Scientist: The target is an SDR family NAD(P)-dependent oxidoreductase from Actinomycetes.

Target sequence: MEAEAHRNVAALVDLSHAYIDHLTSVGNGFLINVASILGYQPTPYLSVYGATKAFVLSFTESLWEETRGNGLRVLAVCPGAVETEFYDVAGSQSADYGSKRATVDHVVKTALDTLDRCSAPPSVITNGRPLALASKFVPRRLVVRAMGWTARRAMHA

Starting minibinder: QHRRVYRYRDGRLVPVPPEEYDDLPDILARPMADSPDAAFVYMEYDEDGNLILAQIIANSIEGLRIGLRLL

The predicted pose of the binder on its target:
């Protein structure tokens, strides 16, 4: 489990750097890493997954700043609950934490619209912004306990 | 750990053979440098089949759009 998380992020890092090294003749390019709103705060009972998504978010936002001005468009896409066969099969209905499920079309449109902006940001939350941003304004202990309570309810549903 | 890699060809995503996964940086190099429509999608799943990592690299908006919808 722990070793798996380390291996997984290493590959993403290696491929990101390989693409950046080879971006020479096109002049424009896109590098999109998929994070999650679960990367914004600790996620009890999904600790490795949440930590992996926090890593992806932080790493991708760093790359965005590092590659400014070289023609590469970098973005971390941070979805919440999404209505797909993938998310429905994962059984994460109560993992939406009160945010509405988004369609795949909404996630795709939001990412593309963000990349078209004159001053594109390093990341975009496609859905679930209140959950992702709440941790900034709530004492850390309470955030972790609330996330744990929500996760336990999902396990019993 | 299960890795799945796709490359964009002729309007669609085509699987990259698993025997090439050790050489992914090299396989990326020429198409991304030479082809304005090149794109790659990297996905990694845990033992339970959950998607845990996803990355899209694309030289064009069309490759990006198709890559995003695969996820």
């Amino acid at each position: 489990m722990e070793a798996e998380a380390h291996r997984n992020v290493a590959a993403l890092v290696d491929l990101s750097h390989a693409y950046i090294d080879h971006l020479t003749s096109v002049g424009n390019g896109f590098l999109i890493n998929v994070a999650s709103i679960l990367g914004y705060q600790p996620t009890p009972y999904l600790s490795v997954y949440g930590a992996t998504k926090a890593f992806v978010l932080s790493f991708t936002e760093s790359l965005w700043e590092e590659t400014r001005g070289n023609g590469l468009r970098v973005l971390a896409v941070c979805p919440g609950a999404v209505e797909t066969e993938f998310y429905d099969v994962a059984g994460s209905q109560s993992a939406d934490y009160g945010s509405k499920r988004a369609t795949v079309d909404h996630v795709v449109k939001t990412a593309l619209d963000t990349l078209d902006r004159c001053s594109a940001p390093p990341s975009v939350i496609t859905n679930g912004r209140p959950l992702a941003l709440a941790s900034k304004f709530v004492p850390r202990r309470l955030v972790v306990r609330a996330m744990g309570w929500t996760a336990r309810r999902a396990m019993h549903a | 750990q299960h890795r799945r890699v796709y490359r964009y060809r002729d309007g669609r995503l085509v699987p990259v053979p698993p025997e090439e996964y050790d050489d992914l940086p090299d396989i990326l190099a020429r198409p991304m440098a030479d082809s304005p429509d090149a794109a790659f999608v990297y996905m990694e799943y845990d033992e339970d089949g959950n998607l845990i990592l996803a990355q899209i690299i694309a030289n064009s908006i069309e490759g990006l759009r198709i890559g995003l919808r695969l996820l």

Colleague: All the structures and binding outcomes here are computed predictions, not measurements.

Scientist: The binder's Ile57, in strand 4, rests against target Tyr19 and Leu31. How does I57F affect the thermodynamic favourability of binding?

Colleague: It is predicted to go up. Phenylalanine keeps both partners and adds target Leu15 and Ser16, so its broad ring probably fills the space more completely. This mutant becomes the best design so far, and I57F is carried forward.

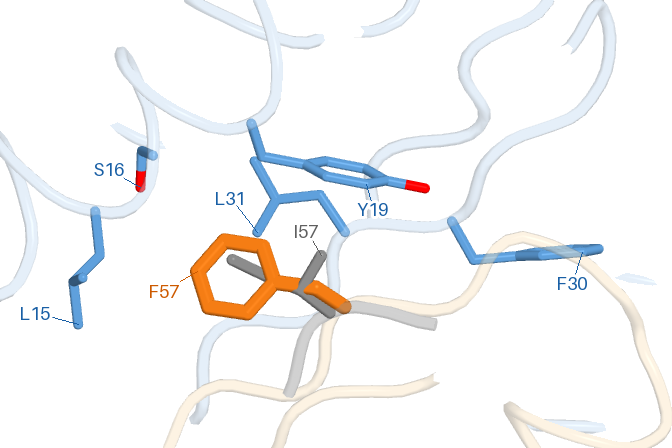
I57F near target Leu15, Ser16, Tyr19 and Leu31, with the old side chain gray, the new one orange and target residues blue. These views use one predicted model apiece and draw its polar contacts as dashes; the text counts only contacts that most of the models share.

Scientist: Binder Asn50 touches target Tyr87, Asn59 hydrogen-bonds to target Tyr19, and Leu64 in helix 2 meets target Phe30, Ile32 and Leu112. Does N50M/N59Y/L64A weaken or strengthen the grip?

Colleague: It weakens the predicted grip. The methionine shifts to target Tyr49 and Gln93, the tyrosine bonds to target His22 instead, and the alanine retains only target Phe30. Lost hydrophobic packing may contribute, though no mutation is isolated.

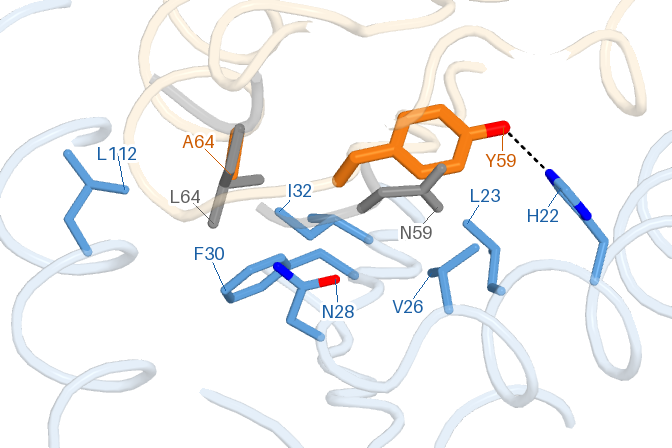
N59Y and L64A with target His22, Val26, Phe30, Ile32 and Leu112.

Scientist: Pro25, in binder helix 1, contacts target Leu15. Is it true that P25Q binds more poorly than the best design so far?

Colleague: Yes, according to the prediction. Glutamine finds no lasting partner, and nearby helix residues lose contacts with target Tyr19 and His22. The compact, nonpolar proline may help seat this helix.

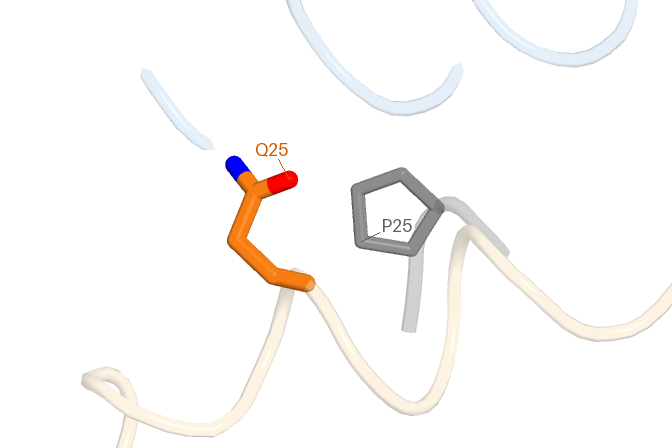
P25Q, with the old binder superimposed on the new pose.

Scientist: Binder Ala58, in strand 4, lies against target Phe30 and makes backbone hydrogen bonds to it and Tyr19. The binder's loop residue Asn59 also bonds to that tyrosine, while Leu71 grazes target Val34 and Val104. A58M/N59S/L71E would impair recognition: true or false?

Colleague: True, predicted recognition is severely impaired. The mutant has no reliable placement on the target, so contacts cannot explain the loss.

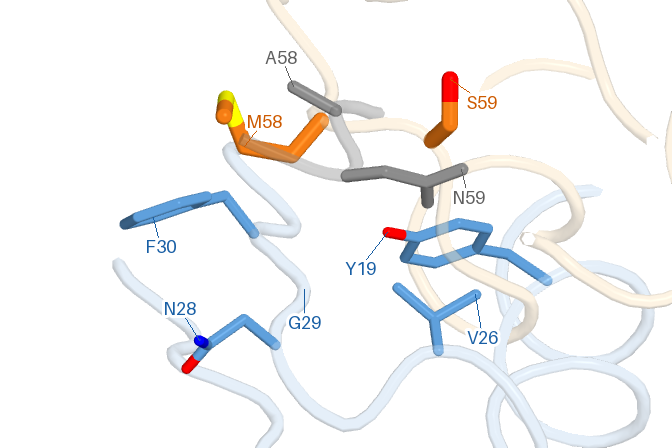
A58M and N59S overlaid on the earlier design's pose, near target Tyr19, Val26 and Phe30.

Scientist: Leu24, in binder helix 1, only brushes target Leu15. Is L24N bad news for binding?

Colleague: Yes, modelled binding suffers. Asparagine makes no stable contact, and binder Pro25 and Leu28 both leave target Leu15. Even a peripheral leucine may support its neighbours' packing.

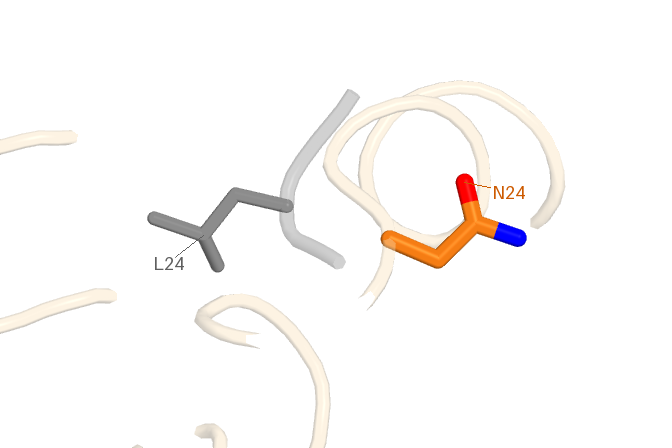
L24N, with the old binder superimposed on the new pose.

Scientist: Binder Arg4, in strand 1, has no steady partner, Ala58 sits against target Phe30, and Leu68 in helix 2 touches target Val108 and Leu112. Is R4N/A58V/L68S worse at binding than the best design so far?

Colleague: Yes, it is predicted to be far worse. The asparagine stays unengaged, valine loses the backbone bond to target Tyr19, and serine gives up target Leu112. Both strand crowding and reduced helix packing could contribute.

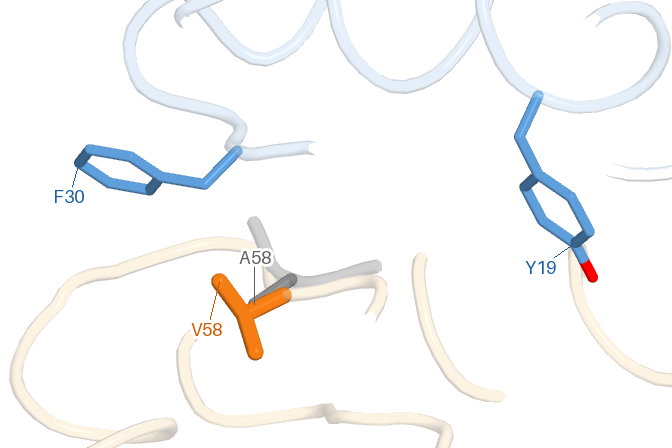
A58V beside target Tyr19 and Phe30.

Scientist: Gln55, in binder strand 4, hydrogen-bonds to the target's Ser16, Asn33 and Leu12 backbone. What does Q55S do to the favourability of binding?

Colleague: It is essentially unaffected in the prediction. Serine keeps only the bond to target Asn33, suggesting the others bring little net benefit. The design retains glutamine.

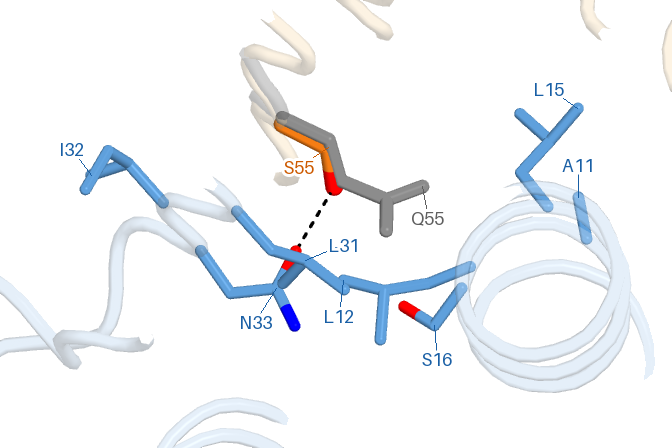
Q55S with target Leu12, Ser16 and Asn33.

Scientist: Does replacing that same hydrogen-bonding glutamine through Q55W loosen or tighten the grip?

Colleague: It greatly loosens the computed grip. Tryptophan touches target Leu12, Leu15 and Asn33 but makes none of the hydrogen bonds. It is probably too bulky for this partly polar site.

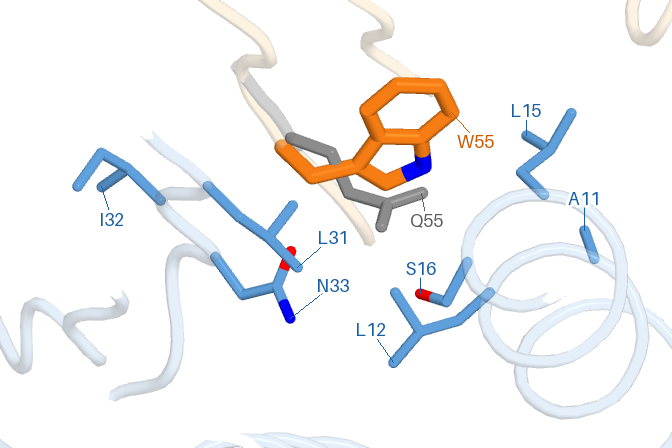
Q55W with target Leu12, Leu15, Ser16 and Asn33.

Scientist: Binder Phe57 nestles among target Leu15, Ser16, Tyr19 and Leu31. Is it true that F57Y binds more poorly than the best design so far?

Colleague: Yes, predicted binding is poorer. Tyrosine keeps those contacts and even adds a hydrogen bond to the backbone of target Ser16. That bond may not repay the cost of stripping water from the hydroxyl.

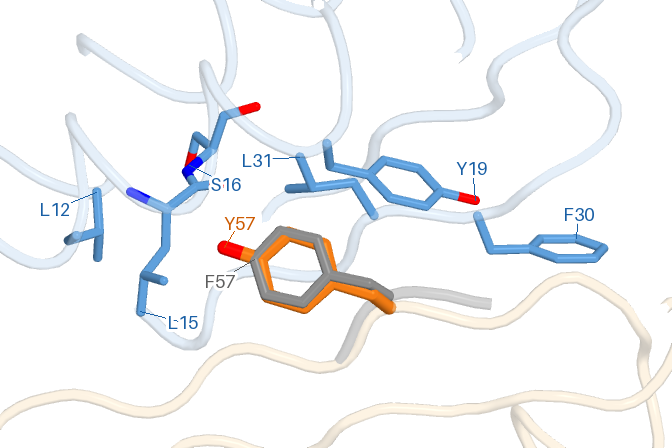
F57Y among target Leu15, Ser16, Tyr19 and Leu31.

Scientist: Binder Glu44, in strand 3, skims target Asn8, Phe57 fills the site just described, and Asn59 bonds to target Tyr19. E44F/F57L/N59F would impair recognition: true?

Colleague: True, modelled recognition falls sharply. Binder Phe44 meets target Asn8, but Leu57 misses target Leu15 and Ser16, and Phe59 lies against target His22, Leu23 and Val26 without the hydrogen bond. Losing the ring at 57 plausibly accounts for part of it.

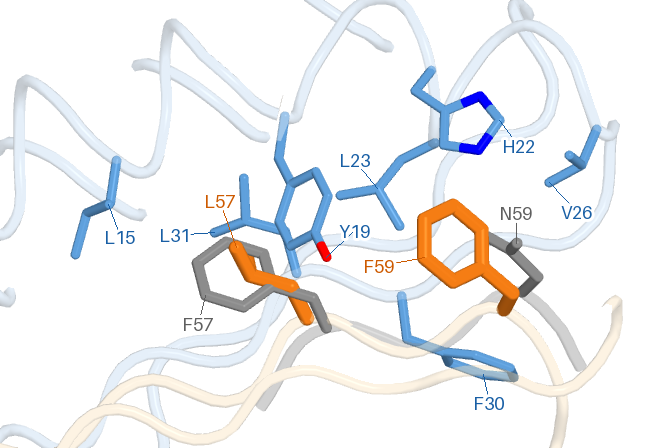
F57L and N59F near target Leu15, Tyr19, His22, Leu23 and Val26.

Scientist: Back to binder Gln55 and its bonds to target Leu12, Ser16 and Asn33. Is Q55R bad news?

Colleague: Yes, predicted binding suffers badly. Arginine bonds instead to the target backbone at Ala11 and Leu12, and binder Phe57 loses target Leu15. A long, charged side chain seems hard to accommodate where glutamine or serine fits.

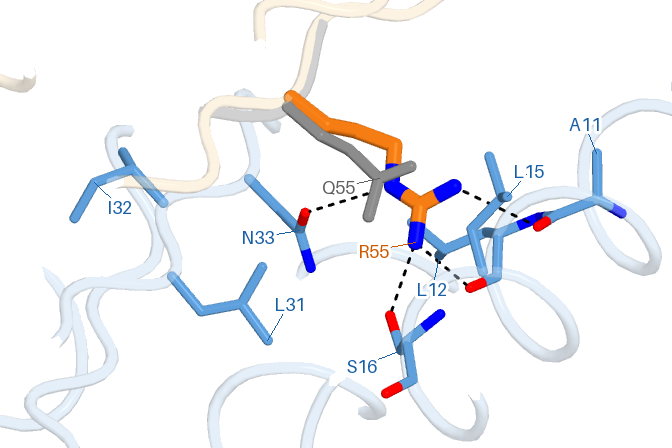
Q55R with target Ala11, Leu12, Leu15, Ser16 and Asn33.

Scientist: Binder Ala58 touches target Phe30 and bonds through its backbone to that residue and Tyr19. Is A58F alone worse at binding than the best design so far?

Colleague: Yes, far worse in the prediction. Both bonds survive and the ring reaches target Ile32, while binder Ile56 loses its packing there. The contacts hardly explain so large a drop, but there may be too little room for a ring.

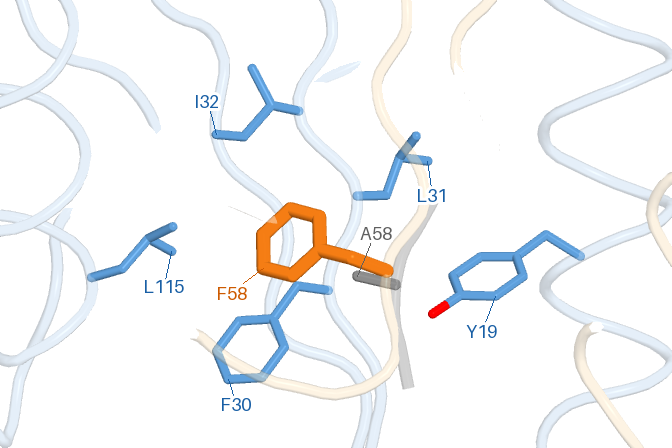
A58F beside target Tyr19, Phe30 and Ile32.

Scientist: Binder Ala29, in helix 1, touches target His22, Glu44 grazes target Asn8, and Gln55 bonds to target Leu12, Ser16 and Asn33. How does A29I/E44F/Q55S affect the favourability of binding?

Colleague: It is expected to go down. Isoleucine adds target Ala18 and Tyr19, phenylalanine meets target Glu4 and Asn8, and serine keeps its bond to target Asn33. Since Q55S alone is neutral, the larger side chains or the combination are the likelier cause.

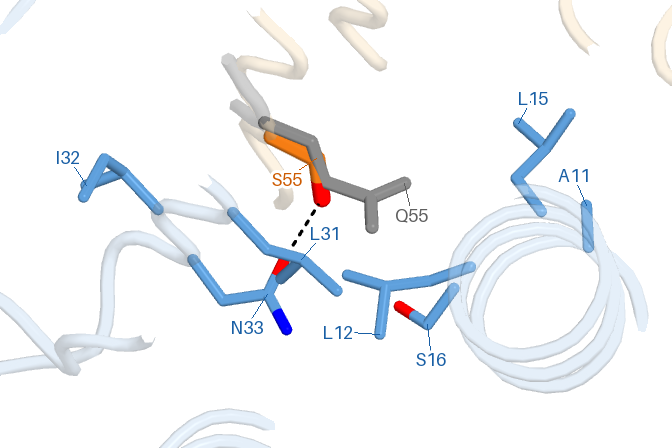
Q55S in the combined mutant, with target Leu12, Ser16 and Asn33.

Scientist: Ile52, in binder strand 4, leans on target Tyr49 and makes a backbone hydrogen bond to target Lys53. Does I52Y weaken or strengthen the grip?

Colleague: Neither, the predicted grip is essentially unchanged. Tyrosine keeps those interactions, touches target Asn8 and bonds to target Thr52, apparently for little net gain. Isoleucine stays.

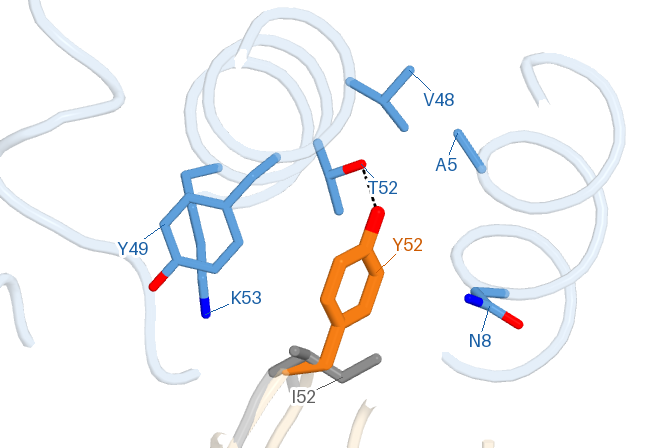
I52Y with target Asn8, Tyr49, Thr52 and Lys53.

Scientist: Binder Met32, in helix 1, contacts target Tyr19, Ala58 adjoins target Phe30, and Leu64 covers target Phe30, Ile32 and Leu112. Is it true that M32Q/A58V/L64M binds more poorly?

Colleague: Yes, computed binding is much poorer. The new methionine adds target Leu115, but glutamine disengages, and binder positions 58 and 59 both lose their bonds to target Tyr19. Disruption around that tyrosine is a plausible shared cause.

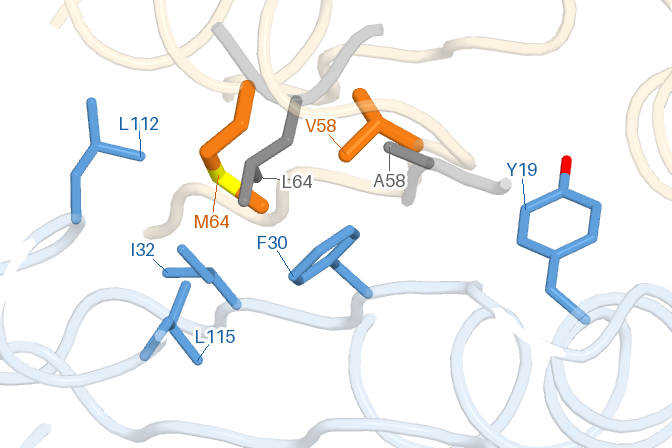
L64M and A58V with target Tyr19, Phe30, Ile32, Leu112 and Leu115.

Scientist: Binder Leu53, in strand 4, touches target Asn8, while Ala58 and Asn59 bond to target Tyr19. L53Q/A58G/N59D would impair recognition: true?

Colleague: True, predicted recognition is impaired. Glutamine moves to target Leu12, glycine keeps only its backbone pairing with target Phe30, and aspartate meets target Val26 and Asn28. The lost bonds may matter, as may glycine's flexibility, but their effects cannot be separated.

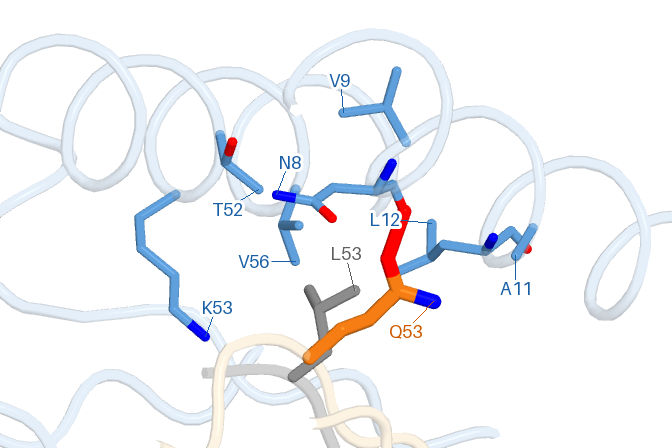
L53Q near target Asn8, Leu12, Thr52 and Val56.

Scientist: Returning to binder Ile52, beside target Tyr49 and Lys53, is I52V bad news for binding?

Colleague: No, the prediction is neutral. Valine preserves both the packing and the backbone bond, as tyrosine does, so side-chain size seems to matter little here. The mutation is not carried forward.

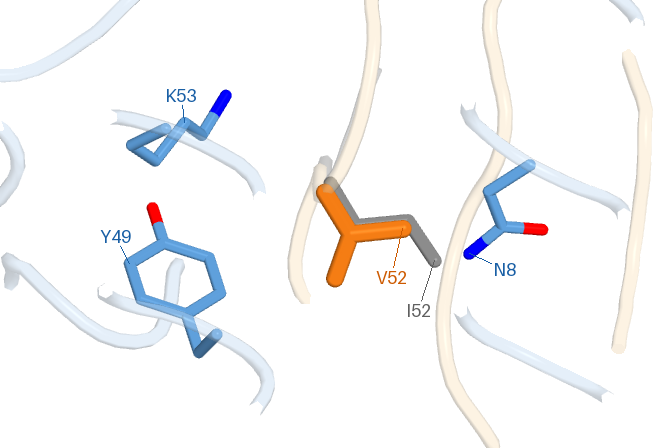
I52V with target Asn8, Tyr49 and Lys53.

Scientist: The binder's loop residue Asn50 meets target Tyr87, Ala58 abuts target Phe30, and Leu71 lightly touches target Val34 and Val104. Is N50Y/A58L/L71W worse at binding than the best design so far?

Colleague: Yes, it is predicted to be much worse. No dependable bound arrangement emerges, so the new contacts are unknown. Crowding at 58 would fit the A58F result, although the other mutations may contribute.

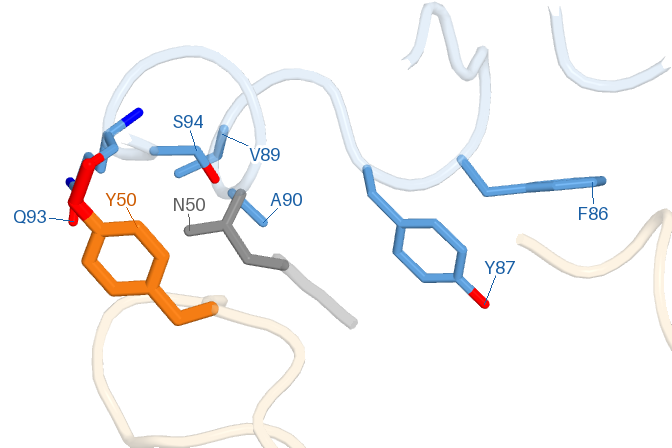
N50Y near target Phe86, Tyr87 and Gln93.

Scientist: Binder Ala29 touches target His22, Leu53 touches target Asn8, and Arg69 in helix 2 just reaches target Asp105. How does A29V/L53I/R69Q affect the favourability of binding?

Colleague: It is predicted to go up, making this the best design so far. Valine adds target Ala18, isoleucine adds target Leu12, and glutamine has no lasting partner. Modest gains in hydrophobic packing may explain it, though no single mutation can take the credit.

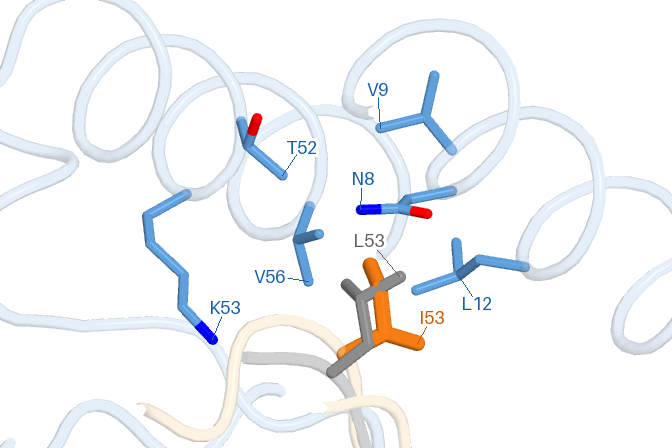
L53I near target Asn8, Leu12, Thr52 and Val56.

Scientist: Which design is best overall?

Colleague: The one carrying A29V/L53I/I57F/R69Q. It is predicted to bind better than the start, with a confidently modelled interface.

Its sequence: QHRRVYRYRDGRLVPVPPEEYDDLPDILVRPMADSPDAAFVYMEYDEDGNLIIAQIFANSIEGLRIGLQLL

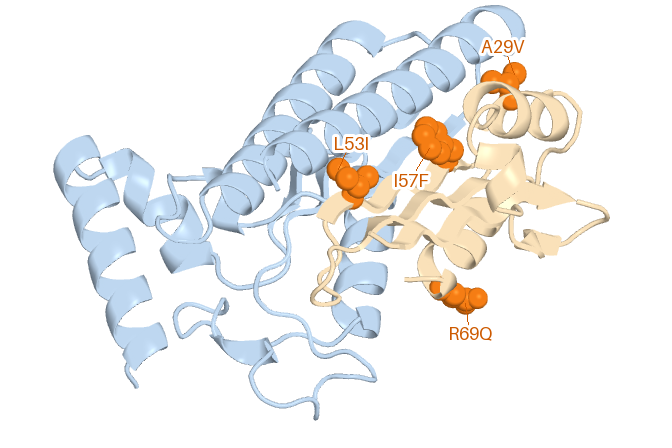
The final complex, with the target pale blue, the binder pale orange and side chains that differ from the start as orange spheres.

Scientist: What does this target want from a binder?

Colleague: The predictions favour an interface built on binder strand 4, whose positions 54, 56 and 58 pair backbones with target Val34, Ile32 and Phe30. Along that strand they prefer phenylalanine at 57, alanine at 58, and glutamine or serine at 55 to bond with target Asn33. Position 52 accepts isoleucine, valine or tyrosine.

Around the strand, they favour nonpolar packing: binder Pro25, Leu28 and Met32 against target Leu15 and Tyr19, and binder Leu64 and Leu68 against target Ile32 and Leu112. Binder Val29, Ile53 and Gln69 are supported only as a set, and the case for keeping Asn59 also rests on combined mutations.

They argue against bulk at 58, tryptophan or arginine at 55, a ring hydroxyl at 57, and polar amides at 24 or 25. Extra contacts alone do not ensure better predicted binding, so a new side chain should suit both the room and the polarity of its site.